Supplementary note on single-helix-face changes in a computed minibinder against a Salinicola GlpD C-terminal domain protein

The target is a glycerol-3-phosphate dehydrogenase C-terminal domain-containing protein from Salinicola, and the binder is a minibinder of 94 residues.

Target sequence: MAIGGGRDFPRDATSREAWLARVTALCEGDRYRAITLLDRYGTRGEAVARHCAGMNAGGACRQRPLDSLAGYRVGEIDFACRFERVEHLADVLFRRLPIALAGLLDSAVIEEVATLCSGALAWSEDHCRDEIDRVREIAMRTHGVSLAPVVDDTTAGATELPLSPSGSVPRKGPSSTQESAS

Starting binder sequence: SIIEYLFRQLRELKRQLEEAEKAGDEEAAEELREQIRALKRRINREQRLLRMQSVLRSLQRELKNVPDPDSPEAELLRWQIREIQYMLYWHEHQ

Structure prediction before any mutation:
Amino acid sequence: MAIGGGRDFPRDATSREAWLARVTALCEGDRYRAITLLDRYGTRGEAVARHCAGMNAGGACRQRPLDSLAGYRVGEIDFACRFERVEHLADVLFRRLPIALAGLLDSAVIEEVATLCSGALAWSEDHCRDEIDRVREIAMRTHGVSLAPVVDDTTAGATELPLSPSGSVPRKGPSSTQESAS
Amino acid sequence: SIIEYLFRQLRELKRQLEEAEKAGDEEAAEELREQIRALKRRINREQRLLRMQSVLRSLQRELKNVPDPDSPEAELLRWQIREIQYMLYWHEHQ
Repeated sequence: MAIGGGRDFPRDATSREAWLARVTALCEGDRYRAITLLDRYGTRGEAVARHCAGMNAGGACRQRPLDSLAGYRVGEIDFACRFERVEHLADVLFRRLPIALAGLLDSAVIEEVATLCSGALAWSEDHCRDEIDRVREIAMRTHGVSLAPVVDDTTAGATELPLSPSGSVPRKGPSSTQESAS
Repeated sequence: SIIEYLFRQLRELKRQLEEAEKAGDEEAAEELREQIRALKRRINREQRLLRMQSVLRSLQRELKNVPDPDSPEAELLRWQIREIQYMLYWHEHQ
């Protein structure tokens, strides 16, 4: 059922509204954010929200949204790392948070979350890279992964990316089939 | 598709960058590098949106096919659907 174990919920509408009022205040007045946390974490979402609202000794703004997933805040990753017995990047992405389960995993998410975990868990650069590689391999092996292609911006002049793998017919419309690895 | 168009633009910018680097035109090369980075970010954003929309449709179809709406399977699907709907909201209000 729930990632990282069972979730508890308010018993009735009165308790739910009281919970949401408290957590909305922790979320800078954003009630929709509080609702998101309730559905994601159950009543533990209050502890997560309080962590996001607290002052960070490391200087990072825990209320800042992730660049790769605007519905997650830095404090959610940090909370998992510090309080939910995380040893590896995979613990966060596959087990503590619903990121992989909800189909949200891609290379940008993996790298950004890895960077945040590195800070919280004091990983060296080499260890962080190893964790990233392992998650990418697990994702590719285990589920026929829907990793979105992330174009690596570390190489200039790379010309190996296909423009269109299938069509000889010009397309100007919105979507095309996009089931590619990074 | 918009994705195919964007990848064609990326290939063209990379070609132009190679020419600027061969010519020693560092000002043009740096402008092109910035454009390439911005285009890569746009491609990644568009692909994430399409993936979330596709996952949402797939989960909604699966939920319709669950025989018992009170089953744990239906509850998990509803939770996954709600999470994707929140993420779509936050993606658009970023």

Every structure here is a computed model, and the verdicts on binding are computed from those models too; nothing was measured.

The first candidate carries four substitutions in the starting design: I to R at position 2, I to M at position 3, R to H at position 8 and E to L at position 75. The prediction puts it level with the starting design, which stays the current lead. None of the four original residues holds a steady contact with the target. In the new model M3 rests against the target's P170 and L75 against its M1, while R2 and H8 still find no partner. The likely reason for the tie is that these positions lie at the margin, where a little added hydrophobic contact counts for little.

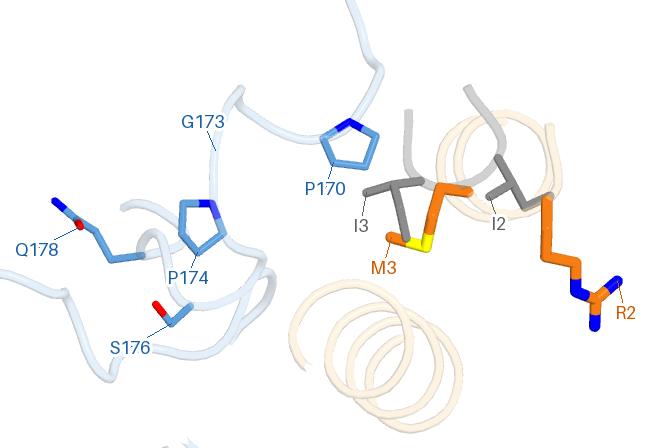
Close-up of I to M at position 3 and I to R at position 2, with the old side chains gray, the new ones orange and target residues including P170, G173 and P174 blue. Only one of the repeated predictions is pictured each time, with dashes for its possible hydrogen bonds; a bond that most other predictions lack is treated as absent in the text.

The next candidate changes S to I at position 1, F to W at position 7, R to D at position 8 and K to I at position 14. It is neither superior nor inferior by the score, and the lead is unchanged. On helix 1, F7 lies against the target's V151 and L161; W7 keeps V151 but loses L161. I14 gains a contact with A158, where K14 had only grazed the surface. These small exchanges may roughly cancel, since one hydrophobic contact goes as another arrives.

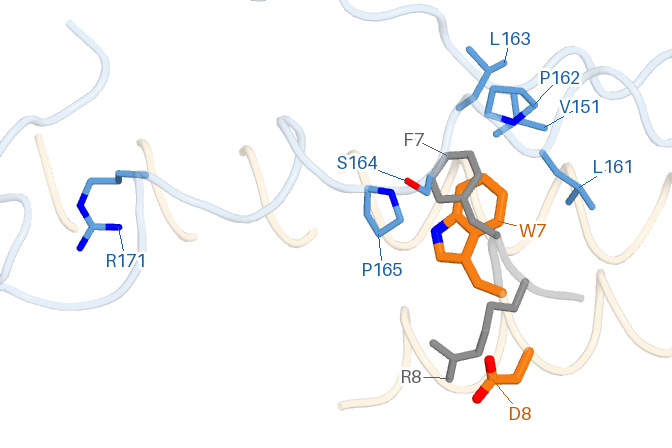
Close-up of F to W at position 7 and R to D at position 8, with target residues including V151, L161 and P162.

Another candidate combines M to L at position 52, R to Y at position 82, M to Q at position 87 and W to R at position 90. It ranks far lower than the lead, and the model no longer places it reliably on the target, so its new contacts cannot be read. In the lead, M52 touches L104, R82 forms a salt bridge with D39, and M87 covers L69, G71, Y72 and L104. W90 lies against Y32, R33, A70 and G71 and hydrogen-bonds to T36. One plausible cost is at position 82, where tyrosine cannot replace arginine's charge opposite D39, but the four changes are not separated.

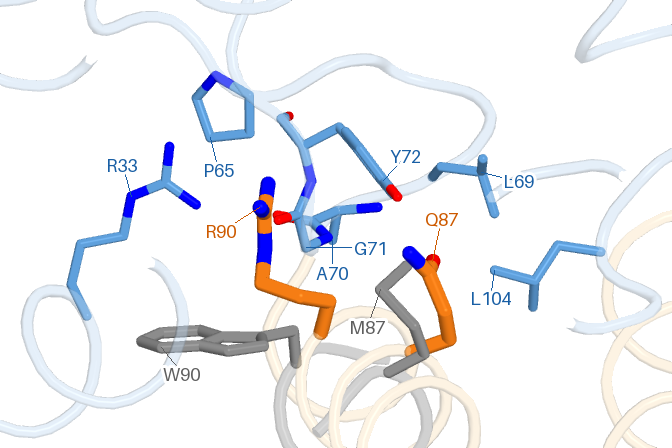
Close-up of W to R at position 90 and M to Q at position 87, the variant laid onto the earlier design's pose, with target residues including R33, A70, G71 and Y72.

In the following candidate the substitutions are S to K at position 1, F to Y at position 7, R to L at position 37 and Y to N at position 89. It is much less likely to bind, by the model, and the lead stands. Y7 loses the V151 and L161 contacts of F7, and L37 loses a glancing approach to D153. N89 still touches Y32 and adds a hydrogen bond to it. Nearby, W90 gives up R33 and its bond to T36. The added polarity of tyrosine may suit the greasy patch at V151 and L161 poorly, though the whole pose also shifts.

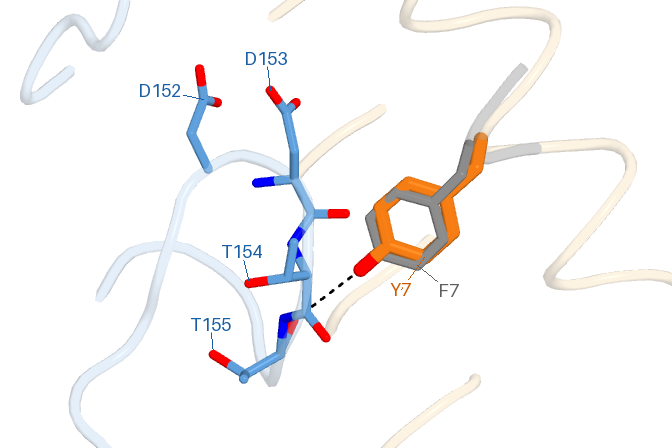
Close-up of F to Y at position 7, the old binder laid onto the new pose, with target residues D152, D153, T154 and T155.

Four more substitutions are then made in the starting design: K to Q at position 14, M to Y at position 52, V to N at position 55 and W to F at position 79. This candidate comes out ahead in the prediction and becomes the current lead, so all four are carried forward. Q14 now hydrogen-bonds to the backbone of G157, and N55 does the same at G103, where V55 had no such bond. Y52 keeps the contact with L104. F79 stays on R7, P98 and L101 but gives up I3 and the bond to the D39 backbone. A fair inference is that the new polar side chains at 14 and 55 satisfy exposed backbone groups, although no single change can be credited.

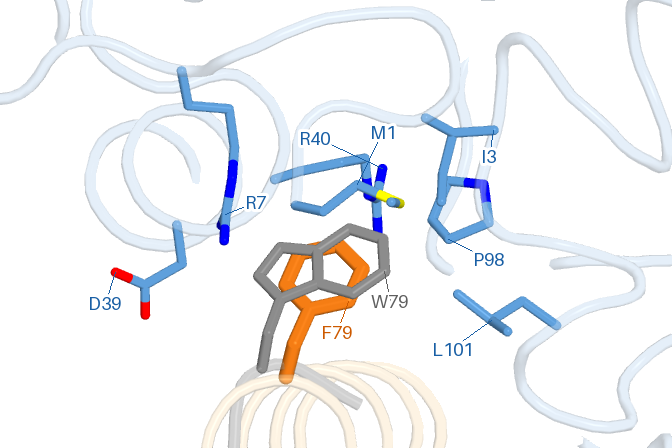
Close-up of W to F at position 79, with target residues including I3, R7, P98 and L101.

On this new lead, the next candidate changes Q to F at position 14, Y to R at position 52, E to G at position 83 and Y to H at position 86. It falls far behind in the prediction, and the lead is kept. Several contacts actually grow: F14 covers A156, G157, A158 and L161, and R52 forms a salt bridge with D106. H86 keeps Y86's neighbors, Y32, T36 and D39, with a hydrogen bond to D39. The clear loss is on helix 3, where E83 had a salt bridge with R40 and a hydrogen bond to Y72. Glycine has no side chain to offer either, which probably hurts.

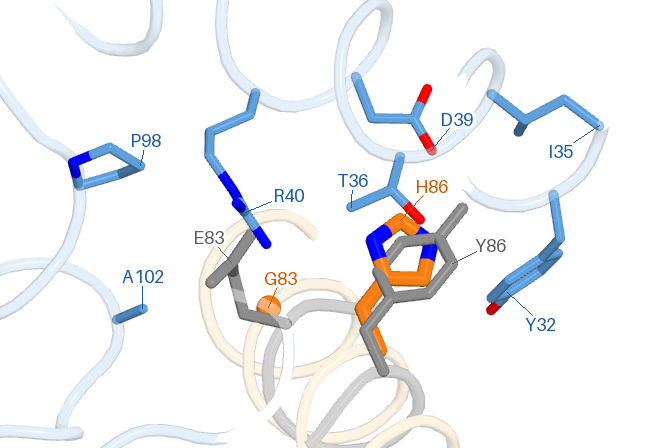
Close-up of Y to H at position 86 and E to G at position 83, with target residues including Y32, D39, R40 and P98.

The substitutions in the next candidate are Q to M at position 47, I to V at position 84, Y to L at position 86 and M to S at position 87. It is superior by the score and replaces the lead, so these four join the earlier ones. V84 keeps the contact with A102, and M47 remains a light neighbor of P149, V150 and V151. L86 holds Y32 and T36 but drops D39, while R82 now reaches both Y32 and D39. S87 gives up nearly all that M87 covered at L69, G71 and Y72. R82, charged opposite D39, may make up for the lost tyrosine; why a smaller residue at 87 would be tolerated is not explained by the contacts.

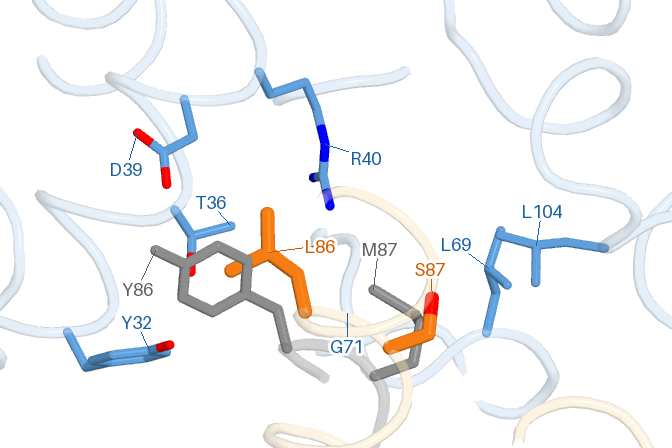
Close-up of Y to L at position 86 and M to S at position 87, with target residues including Y32, T36, D39 and L104.

The candidate built next on that lead has R to Q at position 33, I to F at position 36, L to N at position 86 and Y to L at position 89. It ranks lower, and the lead is retained. On helix 2, R33 and I36 both rest on the target's A156, and neither replacement does. N86 trades Y32 for a hydrogen bond to D39 and keeps T36; L89 still meets Y32. The loss of cover over A156 is a likely contributor, along with the loss of Q14's bonds to the backbone of A156 and G157.

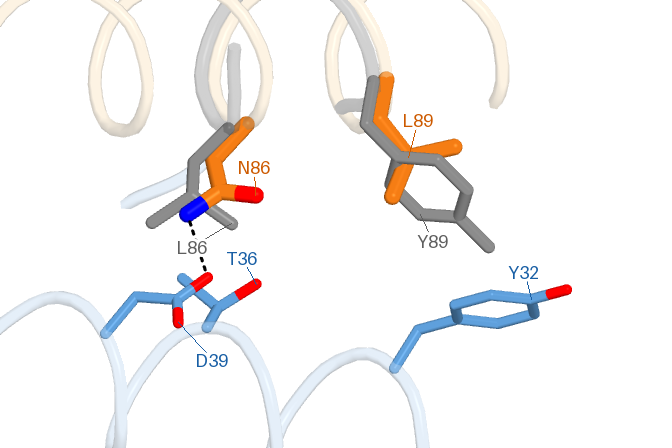
Close-up of L to N at position 86 and Y to L at position 89, with target residues Y32, T36 and D39.

A further candidate carries L to E at position 17, N to L at position 44, F to Y at position 79 and W to V at position 90. It is far inferior by the score, with no dependable placement on the target, and the lead does not change. In the lead, N44 hydrogen-bonds to the backbone of V151, F79 lies among I3, G4, R7, P98 and L101, and W90 holds its pocket of Y32, R33, A70 and G71 with a bond to T36. Leucine at 44 and valine at 90 cannot form side-chain hydrogen bonds, which may be part of the trouble.

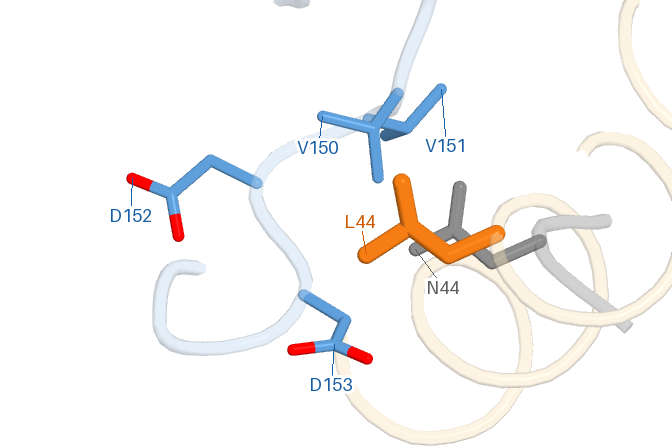
Close-up of N to L at position 44, the variant laid onto the earlier design's pose, with target residues V150, V151, D152 and D153.

Next come E to A at position 4, N to L at position 55, L to V at position 86 and W to Y at position 90. The model sees no real difference from the lead, which therefore stays. Position 4 has no target partner before or after. L55 touches G103 but loses N55's bonds to the backbone of A102 and G103. V86 keeps Y32 and T36. Y90 remains against Y32, A70 and G71, and swaps the bond to T36 for ones to D30 and the backbone of R33. Tyrosine is also aromatic and polar at its tip, so it plausibly stands in for much of what tryptophan does.

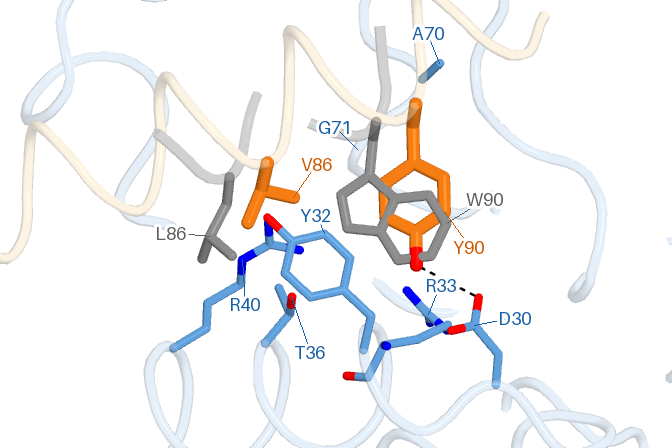
Close-up of W to Y at position 90 and L to V at position 86, with target residues including D30, Y32, R33 and T36.

This candidate has F to K at position 7, E to P at position 83, L to I at position 86 and Q to N at position 94. It is expected to hurt binding badly, and the lead remains. K7 leaves V151 for L161 and the backbone of P162. P83 touches P98 and A102 but loses the salt bridge with R40 and the bond to Y72. I86 exchanges Y32 for D39, and N94 keeps A70 without P65. Proline fits poorly inside a helix and carries no charge for R40, so position 83 is a likely source of harm.

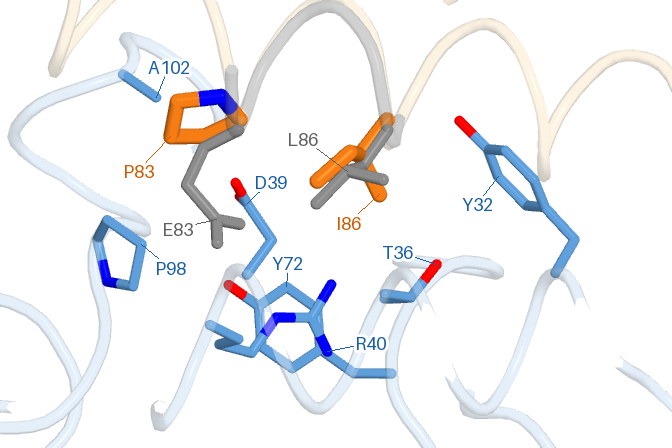
Close-up of E to P at position 83 and L to I at position 86, with target residues including Y32, D39, R40 and Y72.

The substitutions now are F to W at position 79, E to Q at position 83, S to M at position 87 and W to Y at position 90. The candidate comes out behind in the prediction, and the lead is unchanged. W79 keeps I3, R7, P98 and L101 and regains a bond to the D39 backbone; M87 again covers L69, A70, Y72 and L104. Y90 keeps its bond to T36 but not the contact with R33. Q83 loses the salt bridge with R40 and the bond to Y72. Glutamine is similar in size to glutamate but uncharged, so the missing charge is a reasonable suspect.

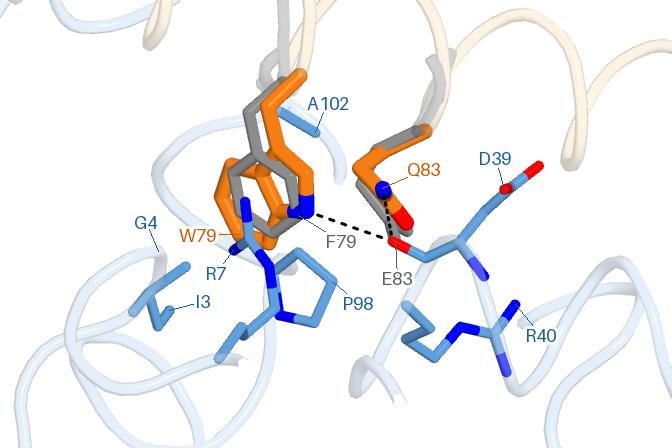
Close-up of F to W at position 79 and E to Q at position 83, with target residues including I3, R7, D39 and R40.

Another candidate brings together I to T at position 43, R to W at position 51, Y to F at position 89 and W to K at position 90. It is much less likely to bind, by the model, which cannot settle it on the target; the lead holds. There, I43 rests on V151, Y89 on Y32, and R51 contacts A148 while pairing with D106. Tryptophan at 51 has no positive charge for D106, and lysine at 90 lacks the aromatic face, so either could contribute.

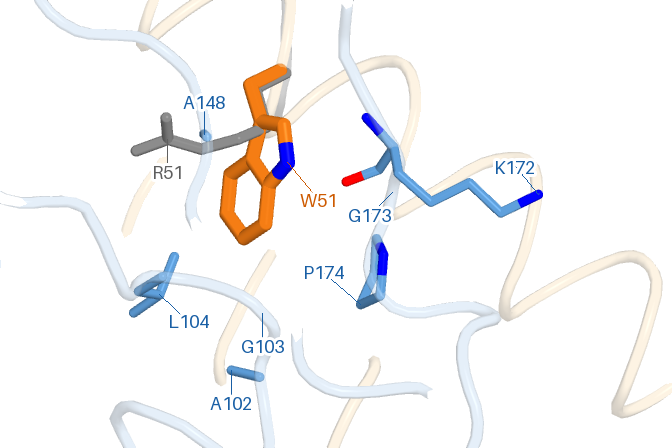
Close-up of R to W at position 51, the variant laid onto the earlier design's pose, with target residues including G103, L104 and A148.

The next set is K to E at position 40, R to L at position 48, E to T at position 83 and W to N at position 90. The candidate ranks far lower, again without a trustworthy pose, and the lead stays. K40 on helix 2 touches V151 and D153 and hydrogen-bonds to T155 and to the backbone of D152, T155 and G157. R48 pairs with D106 and bonds to the S68 backbone. The plainest inference is electrostatic: glutamate at 40 would face acidic D153, and the changes at 48 and 83 remove charges that pair with D106 and R40.

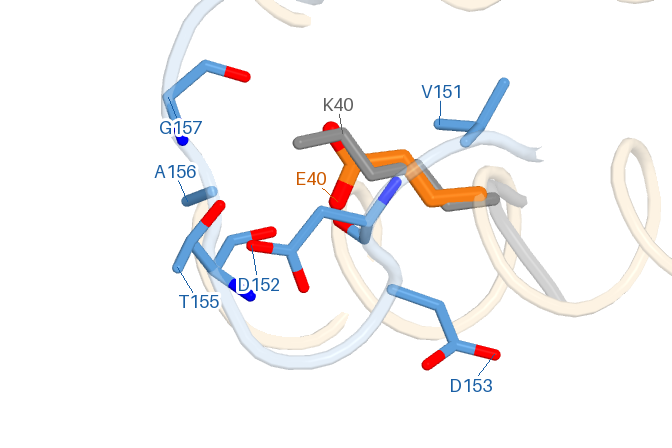
Close-up of K to E at position 40, the variant laid onto the earlier design's pose, with target residues including V151, D152, D153 and T155.

Here R to W at position 11, I to M at position 36, M to S at position 47 and W to D at position 90 are combined. The result is far inferior by the score, so nothing is carried forward. W11 gains A158, L163 and S164, and M36 keeps A156 and adds G157. S47 loses the light contacts of M47. D90 still meets A70 and G71 but loses Y32, R33 and the bond to T36. A small charged side chain is a poor substitute for a broad aromatic one, and the new contacts at 11 do not offset the decline.

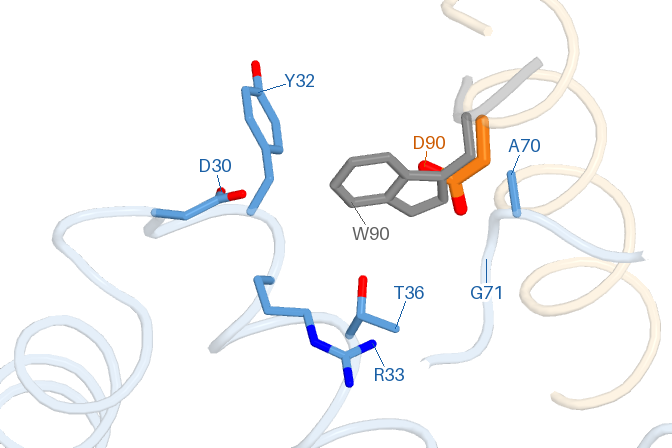
Close-up of W to D at position 90, with target residues including Y32, R33, T36 and A70.

The following candidate has E to A at position 4, S to Q at position 58, S to M at position 87 and W to Y at position 90. It ranks lower than the lead, which is kept. Positions 4 and 58 meet nothing on the target in either model. M87 recovers L69, G71, Y72 and L104, and Y90 bonds to D30 while staying on Y32, A70 and G71. E4A and W90Y also appear together in an earlier candidate that matched the lead, so M87 comes under suspicion, though S58Q is also new. The contacts themselves, which increase at 87, do not explain the drop.

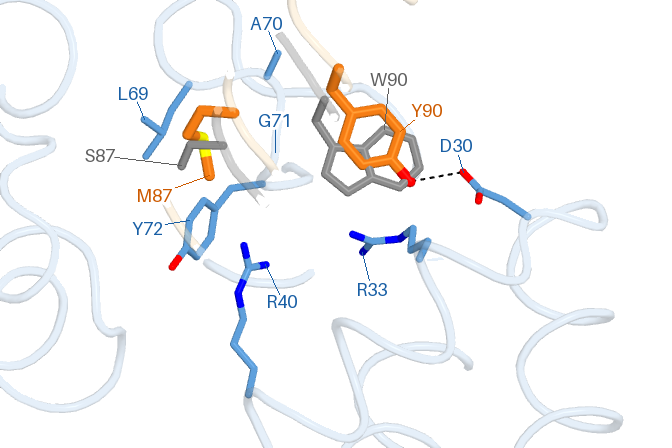
Close-up of W to Y at position 90 and S to M at position 87, with target residues including D30, L69, A70 and Y72.

Now Q to N at position 14, R to Y at position 48, L to Q at position 50 and Y to F at position 89 are introduced. The candidate is expected to bind much less well, and the lead stands. N14 touches A158 but loses Q14's bonds to the backbone of A156 and G157. Y48 only skims S68 and D106, where R48 had a salt bridge and a backbone bond. Position 50 has no partner either way, and F89 keeps Y32. Losing the positive charge opposite D106 is the most direct explanation on offer.

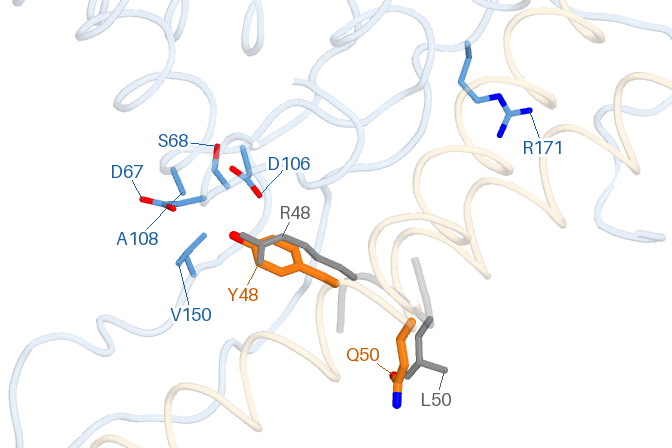
Close-up of R to Y at position 48 and L to Q at position 50, with target residues including S68, D106 and V150.

The last candidate changes F to G at position 7, R to K at position 51, E to R at position 62 and Y to M at position 89. It falls far behind in the prediction and is not adopted. G7 loses the V151 contact. K51 keeps the salt bridge with D106 and gains L104, but leaves A148. R62 makes only slight contact, and M89 remains on Y32. R48 also loses its hold on S68. Glycine removes the hydrophobic side chain of F7, a probable cost, while the kept charge at 51 is evidently not enough to rescue the whole.

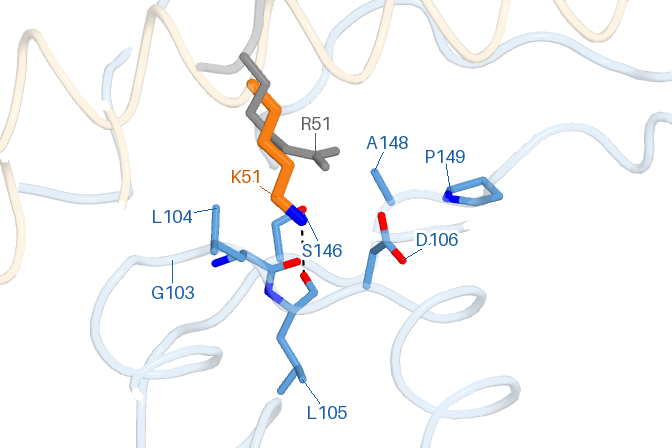
Close-up of R to K at position 51, with target residues including L104, D106 and A148.

The overall best is therefore the lead that joins K14Q, M52Y, V55N and W79F with Q47M, I84V, Y86L and M87S. It ranks far higher than the starting design, and its modelled interface is confident.

Final binder sequence: SIIEYLFRQLRELQRQLEEAEKAGDEEAAEELREQIRALKRRINREMRLLRYQSNLRSLQRELKNVPDPDSPEAELLRFQIREVQLSLYWHEHQ

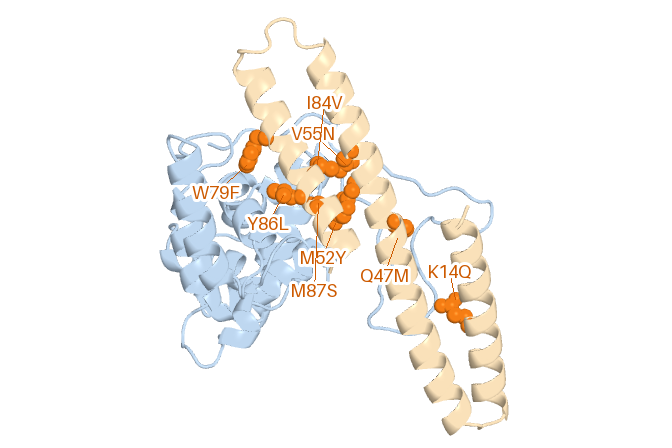
The whole final complex, with the target pale blue, the binder pale orange and the side chains that differ from the start shown as orange spheres.

For this target, the predictions favor a binder that matches charges at the rim and lays hydrophobic and aromatic side chains between them. Since substitutions always came in groups, these lessons are tendencies, not proofs. On helix 3, position 83 wants glutamate for R40 and Y72; every replacement tried there sat in a weaker candidate. Position 90 wants a large aromatic: tryptophan is favored, tyrosine is sometimes tolerated, and arginine, lysine, aspartate, asparagine and valine all accompany large losses. Arginine at 82 suits D39, phenylalanine at 79 suits the I3, R7, P98 and L101 surface, and leucine or valine at 86 serves Y32 and T36. Tyrosine at 89 is best left alone, although contact with Y32 often survives its replacement. A small residue at 87 is favored, for reasons the contacts leave open.

On helix 2, arginines at 48 and 51 face D106 and lysine at 40 faces the acidic stretch around D153; losing or reversing these charges is best avoided. Asparagine at 44 and tyrosine at 52 belong to the best design, while asparagine at 55 looks replaceable. On helix 1, glutamine at 14 reaches the backbone of A156 and G157, and a hydrophobic aromatic at 7 suits V151. Changes at positions 2, 3, 4 and 8 seem to matter little. Above all, the predictions warn against proline within helix 3, and against judging a substitution by added contacts alone.